The target is a DUF3806 domain-containing protein from Planctomycetes bacterium TBK1r, possibly a single domain of the full protein. Its binding site spans a strand, nearby loops and a helical surface that mixes hydrophobic and charged side chains.

Target sequence: MKPKFSQPNQAEQEWIAKSIAHARSLIAASDPDGDACDMTPGVLDVAYRQWLTNGTDINEQANDVVHAIGFAFGQFLVDNDEFEWTLVTDQFGTDLGVRALPSMGDVLVCPASMVAKRWETKETDFLVPMYRAVIDQRDSVRKSWESKETKPWWKPW

Starting binder, a 63-residue minibinder: VSFDDVDPDAVGNADIYGRYPRSLAEEALRRAAERGSRVLALIEDDDDVVWFRLLIDPRFYRR

Backbone model:
Amino acid sequence: MKPKFSQPNQAEQEWIAKSIAHARSLIAASDPDGDACDMTPGVLDVAYRQWLTNGTDINEQANDVVHAIGFAFGQFLVDNDEFEWTLVTDQFGTDLGVRALPSMGDVLVCPASMVAKRWETKETDFLVPMYRAVIDQRDSVRKSWESKETKPWWKPW
Amino acid sequence: VSFDDVDPDAVGNADIYGRYPRSLAEEALRRAAERGSRVLALIEDDDDVVWFRLLIDPRFYRR
């Protein structure tokens, strides 16, 4: 079954927004003098590491924090790299993701799932390298389609 | 909403999906393996298209 994409409904959009607000609180707690509007992968790595290291009740909070950090990472891709929020449904289930414009390289990132895996392994400082991997993979997809295209001999562009 | 359940073995093992031309799927697999990525599934879209579900190894992208 091929992936099916759909727009997030209102409840899902509200969940994304609440998760991002939670990420801003995690950033503020990790750096009280920091600027909360700066939600780069590096800032998110610091906030996640500080929560994991210094937090109380982290097992009880893990699902919410995974979504906060993950959806903030996804929103960074939307804001900076022209990704769009989408639901993805396939034979393996349904997930919230961010999808690049097809012309840039048709990739989908599942950001909550990405963070959840690293919560289980207690890995930190993975969002900066993951951002690089996302861009690398997007460029790989784009280049693969460009390699397949045959230019008409009368169009030099 | 079903997304508050985190299950990496069901849906959560993939970091990235990528939409590749079918004719270049073997090359795409080889490139992913060279970067330490693991392909979790190939999902056929059309005769000319496949989707990869990828697990990324962040260690290959540090520095």

In the starting model, the binder's first strand pairs with the target backbone at D106, L108 and C110, while its second helix rests near target P129. All structures and changes in binding here are computed, not measured. Each design makes one or more swaps in the running best, initially the starting binder.

## Design 1: R53E

How does R53E affect the thermodynamic favourability of binding? It is predicted to go down. Binder R53, on the third strand, packs against target F92, whereas glutamate finds no lasting partner. Binder Y17 also loses its hydrogen bond to target D90. A shorter, negative side chain probably suits this aromatic and acidic patch poorly.

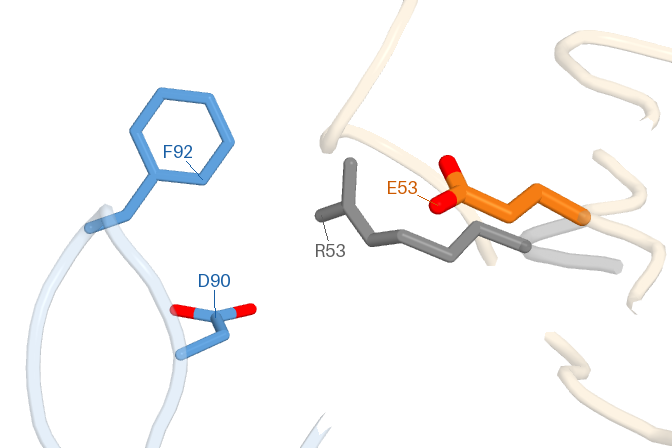
R53E with target D90 and F92; close-ups show old side chains in gray, new ones in orange and target residues in blue. Each close-up shows one of several predicted models, with close polar atoms joined by dashes; the text follows the consensus of the predictions, so the two can differ.

## Design 2: D5N/Y17P/R19Q/P21A

How would D5N/Y17P/R19Q/P21A change engagement with the target? It is predicted to weaken greatly, and no reliable pose emerges. Binder D5 has no regular contact, but Y17 and R19 pair with the target backbone and P21 meets target W145. Proline lacks an amide hydrogen, so Y17P could disrupt the pairing, though no swap is tested alone.

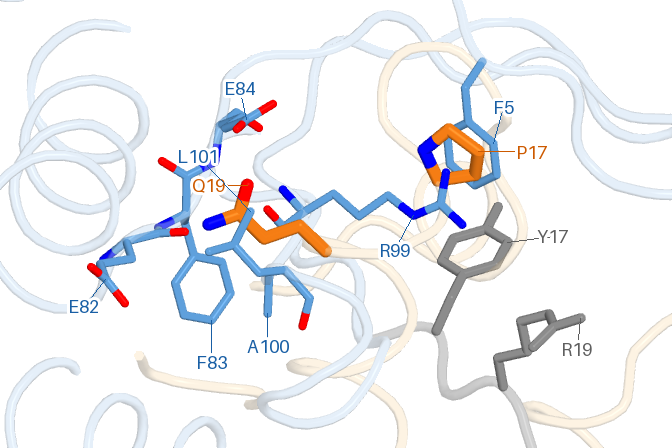
Y17P and R19Q, laid onto the earlier design's pose, with target F5, R99 and neighbours.

## Design 3: Y20D

How does Y20D stack up against the running best? Far behind it in predicted binding. Binder Y20, on the first strand, hydrogen-bonds to target Q137 and S140 and packs against V141 and S144. Aspartate only grazes this helix, and the binder shifts. Placing a charge beside hydrophobic V141 is probably costly.

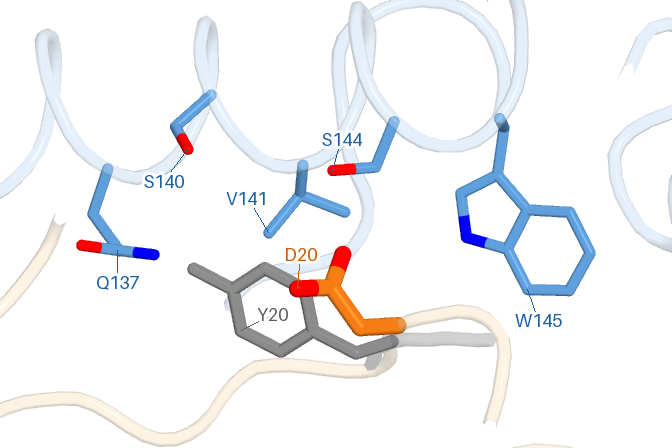
Y20D with target Q137, S140, V141, S144 and W145.

## Design 4: L54V

If the binder carried L54V, would binding get stronger? No, it is predicted to weaken sharply. Leucine on the third strand rests against target Q137, which the shorter valine hardly reaches. Binder I16 also loses target V107. Despite new contacts elsewhere, the packing seems to need leucine's length.

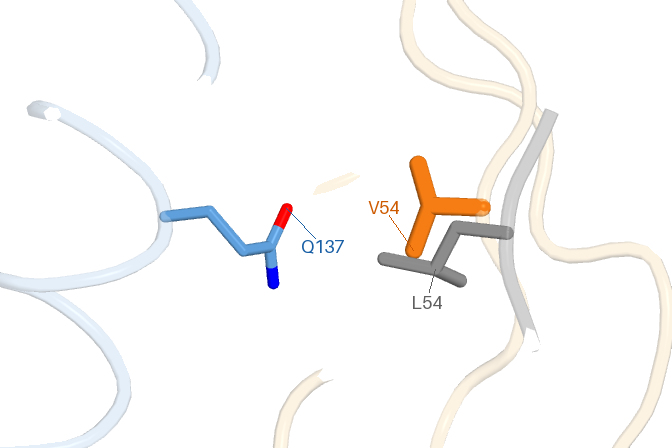
L54V with target Q137.

## Design 5: R19K

Will the target be bound less tightly after R19K? No, about equally tightly, by prediction. Lysine keeps the backbone hydrogen bond to target W145 and trades backbone pairing with D106 for a salt bridge, but sits near positive R99. These changes may cancel, and R19 stays.

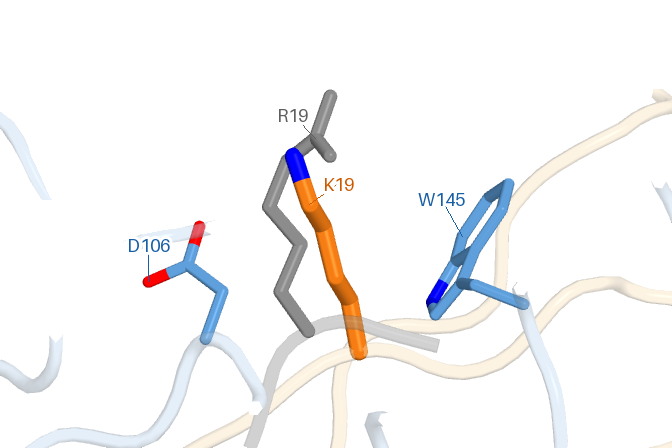
R19K with target D106 and W145.

## Design 6: F3Y/D15E/Y20H/P21D

What does F3Y/D15E/Y20H/P21D do to the favourability of binding? The predicted drop is large. Binder position 3 stays out of contact, E15 keeps the salt bridge to target R118, and D21 adds one to K148. However, H20 loses tyrosine's hydrogen bonds, and packing on target M130, V107 and A133 thins. Lost hydrophobic contact may outweigh the added charge pair, but the swaps cannot be judged separately.

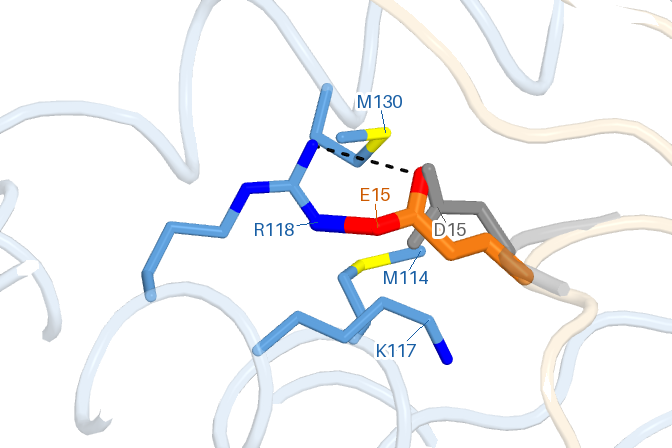
D15E with target M114, K117, R118 and M130.

## Design 7: Y20F/I43S/W51Y/P58Y

How would Y20F/I43S/W51Y/P58Y alter engagement? Predicted engagement is much weaker, with no dependable pose. Y20F removes a hydrogen-bonding hydroxyl, I43S and W51Y shrink side chains covering the target's N-terminus, and P58Y adds bulk near target F126. Without a pose, the cause remains open.

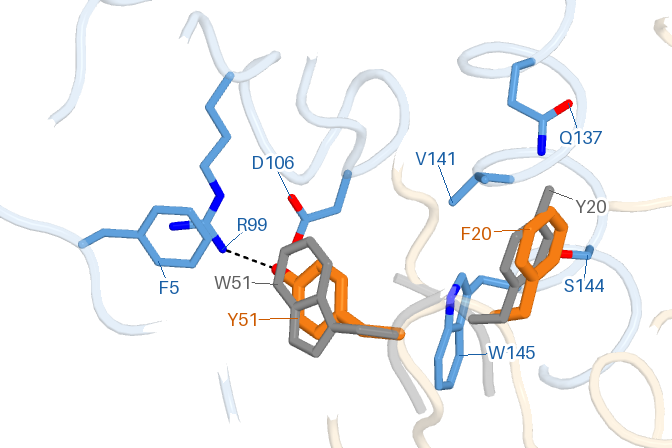
Y20F and W51Y with target F5, R99, D106, Q137, V141, S144 and W145.

## Design 8: R31Y

Where does R31Y stand against the running best? Ahead of it in predicted binding. Arginine on the binder's first helix only brushes target S140. Tyrosine packs against both S140 and D136 and hydrogen-bonds to D136, so its rigid ring and hydroxyl appear to fit this polar helix face better. This becomes the running best.

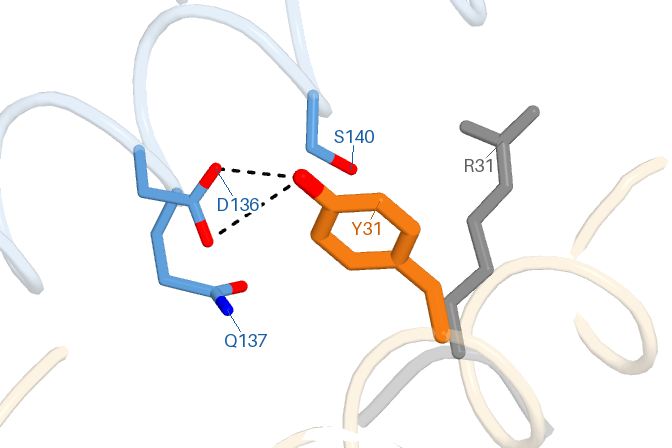
R31Y with target D136, Q137 and S140.

## Design 9: Y61W

Would binding get stronger with Y61W? No, it is expected to stay about the same. On the binder's second helix, either ring covers target P129, R132, A133 and D136. Tryptophan gives up the hydrogen bond to D136, suggesting that the packing matters more. Y61 stays for now.

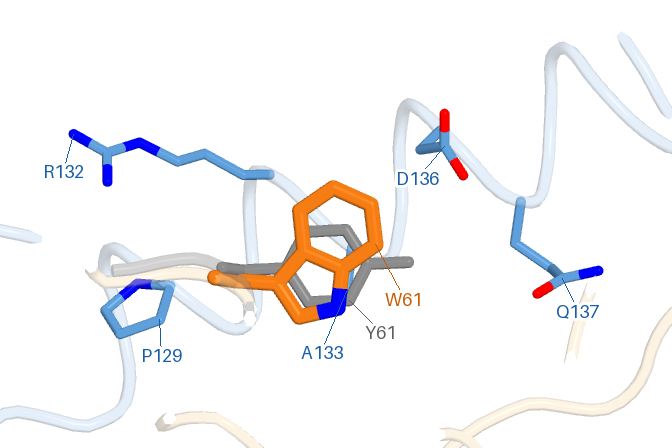
Y61W with target P129, R132, A133, D136 and Q137.

## Design 10: A14K/Y31F/Y61I/R63N

Will the target be held less tightly after A14K/Y31F/Y61I/R63N? Yes, far less tightly in the prediction, which yields no trustworthy pose. A14K adds positive charge near target K117, while R63N removes it near R132. Y31F and Y61I both remove hydroxyls that bond to target D136, and the latter also removes a ring. Several of these could contribute.

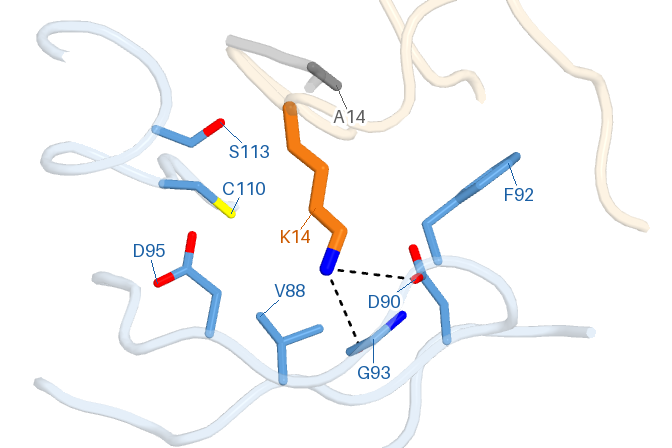
A14K with target D90, F92, C110, S113 and neighbours.

## Design 11: A14P

How is the favourability of binding affected by A14P? It is predicted to be essentially unaffected. The binder's loop alanine skims target S113 and K117. Proline gains a backbone hydrogen bond to K117 while binder N13 stops packing there, apparently an even trade. A14 stays.

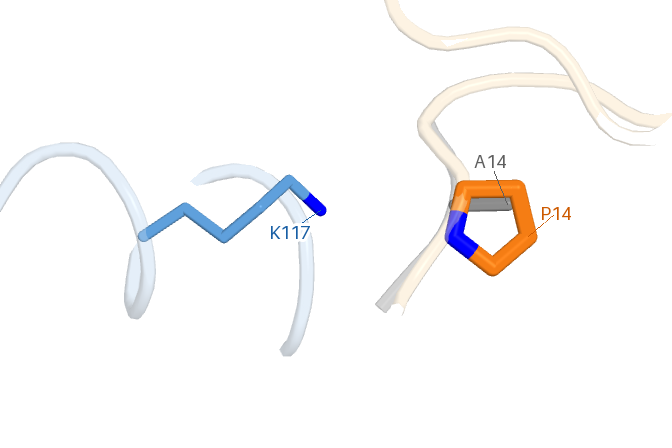
A14P with target K117.

## Design 12: I16L/Y17M/Y20V/Y61W

How would I16L/Y17M/Y20V/Y61W change engagement with the target? It is predicted to strengthen. Binder L16 still packs against target V107, V134 and Q137. M17 keeps the backbone pairing with L108, loses the hydrogen bond to D90 and reaches P3. V20 retains only the packing on V141, and W61 covers the same patch as tyrosine.

Y61W alone makes little difference, so the gain may come from a better fit along the first strand, though the contacts do not single out a swap. Tyrosine's hydrogen bonds at position 20 are evidently dispensable in this combination. All four swaps enter the running best.

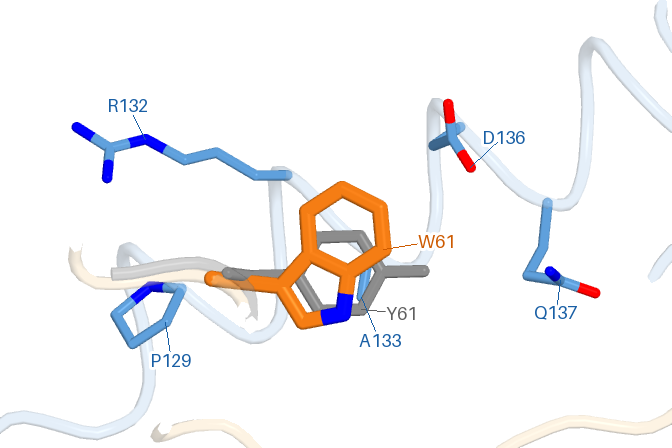
Y61W with target P129, R132, A133, D136 and Q137.

## Design 13: L24Y

How does L24Y compare with the running best? Predicted binding is roughly level. Both side chains reach from a binder loop to target S144, and tyrosine adds a hydrogen bond to S140. That bond may merely replace one to water. L24 stays.

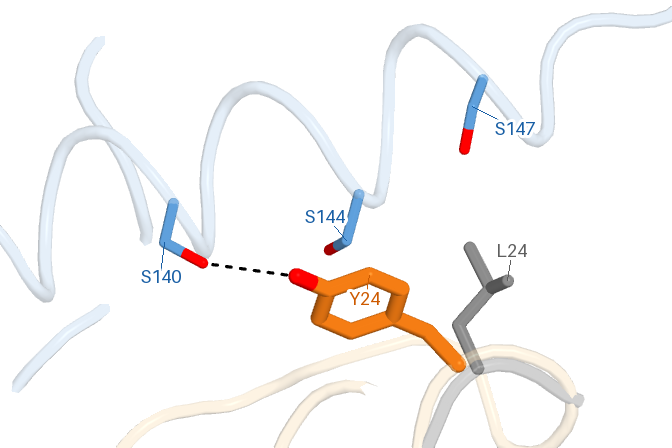
L24Y with target S140, S144 and S147.

## Design 14: F52M

If the binder carried F52M, would it bind more strongly? No, the prediction hardly moves. Phenylalanine on the third strand packs against target V141, while methionine only grazes V141 and Q137. This contact seems to contribute little. F52 stays.

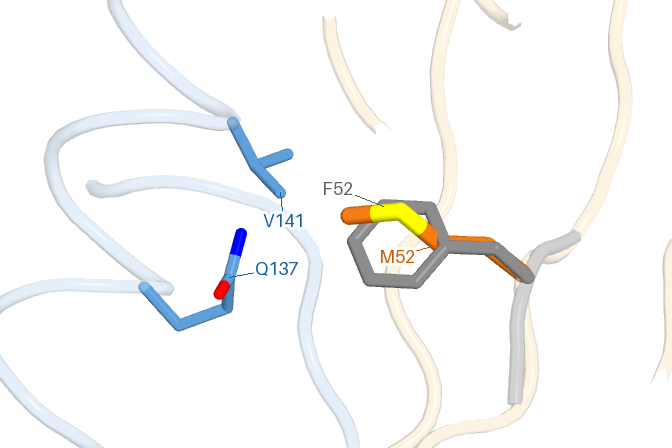
F52M with target Q137 and V141.

## Design 15: V11H

Will V11H loosen the hold on the target? No, the modelled hold is about equally tight. The binder's loop valine rests on target D90, whereas histidine just brushes F92. Binder R53 gains contacts with both, perhaps compensating. V11 stays.

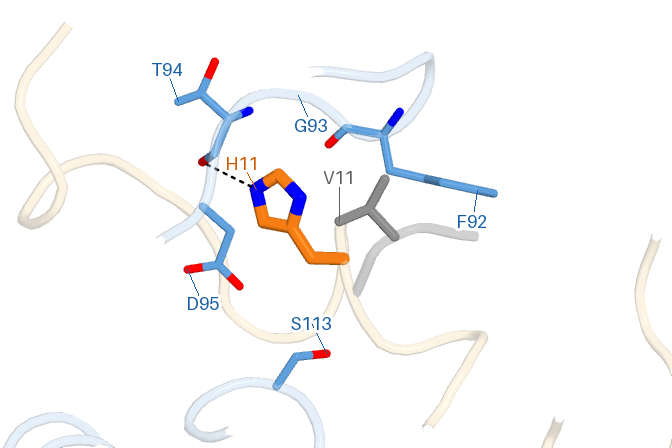
V11H, with the old binder laid onto the new pose, near target F92, G93, T94, D95 and S113.

## Design 16: P58Y

How does P58Y affect the favourability of binding? No clear change is predicted. On the second helix, tyrosine keeps proline's packing on target F126, P129 and M130, reaches R118 and hydrogen-bonds to E123. The salt bridge to E123 passes from binder R62 to R59. The extra contacts bring no evident gain, so P58 stays, but this swap alone is unlikely to explain design 7.

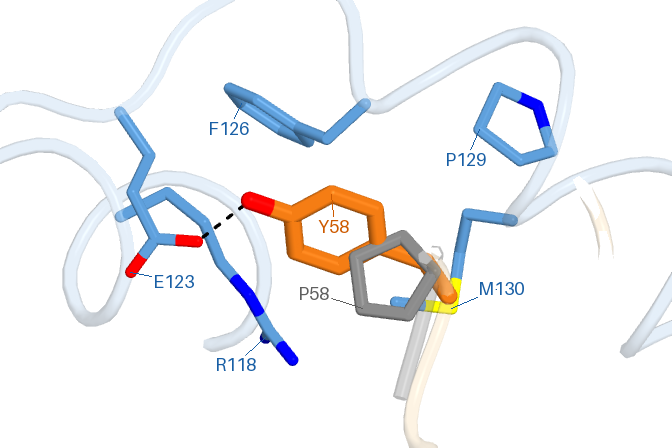
P58Y with target R118, E123, F126, P129 and M130.

## Design 17: D9E

What would D9E do to engagement? It leaves predicted engagement about unchanged. The binder's loop aspartate scarcely meets target F92, and glutamate has no regular partner, so there is probably little at stake. D9 stays.

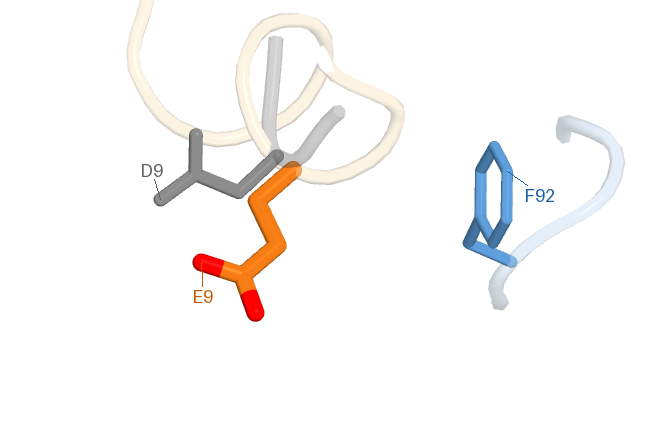
D9E with target F92.

## Design 18: M17Y

How does M17Y stack up against the running best? Roughly level, by prediction. Tyrosine restores the hydrogen bond to target D90 and keeps methionine's packing on P3 and L108, along with the backbone pairing. The shared contacts seem to be what counts, which also makes Y17M an unlikely source of design 12's gain. M17 stays.

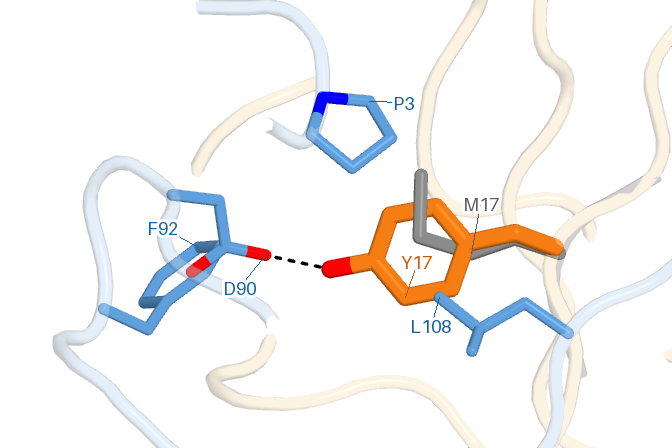
M17Y with target P3, D90, F92 and L108.

## Design 19: I56L

Would I56L make binding stronger? No, it is expected to stay much the same. Either isomer in this binder loop packs against target M130 and A133 and makes a backbone hydrogen bond to R118, so the branching appears unimportant. I56 stays.

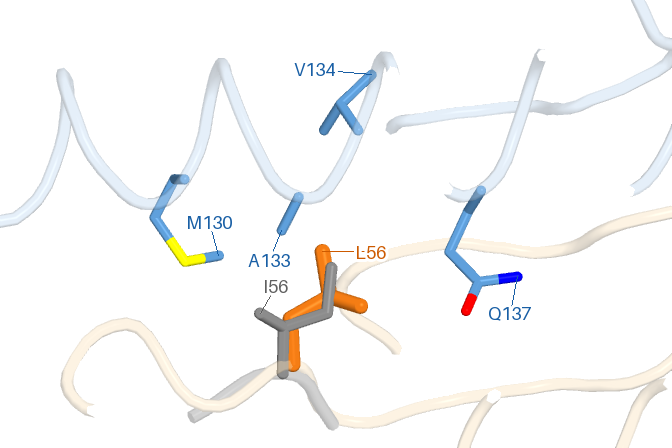
I56L with target M130, A133, V134 and Q137.

## What the target wants

The overall best is design 12, carrying I16L/Y17M/Y20V/R31Y/Y61W. Its predicted binding is far better than the starting binder's, and its interface is modelled with confidence.

Final binder: VSFDDVDPDAVGNADLMGRVPRSLAEEALRYAAERGSRVLALIEDDDDVVWFRLLIDPRFWRR

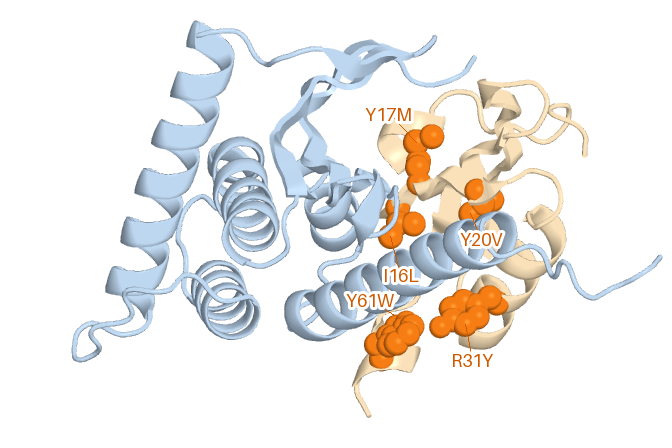
The final complex, with the target pale blue, the binder pale orange and side chains that differ from the start as orange spheres.

The predictions favour a first strand that pairs with the target backbone at D106 and L108. Along it, the best design places an acid at binder position 15 beside target K117 and R118, leucine at 16 against V107 and V134, and valine at 20 against V141. Methionine or tyrosine serves at 17, and arginine or lysine at 19.

On the target's helical surface, they favour tyrosine at binder position 31 for D136 and S140, leucine at 54 for Q137, isoleucine or leucine at 56 for M130 and A133, and a large aromatic at 61 over P129 to D136. Binder positions 9, 11, 14, 24, 52 and 58 tolerate the single swaps tried.

The predictions argue against aspartate at binder position 20, glutamate at 53 and shortening L54 to valine. Proline at 17 is also suspect, though never tested alone. Extra hydrogen bonds from positions 17, 24 and 58 bring no clear predicted gain, so preserving the strand pairing and close packing should come first.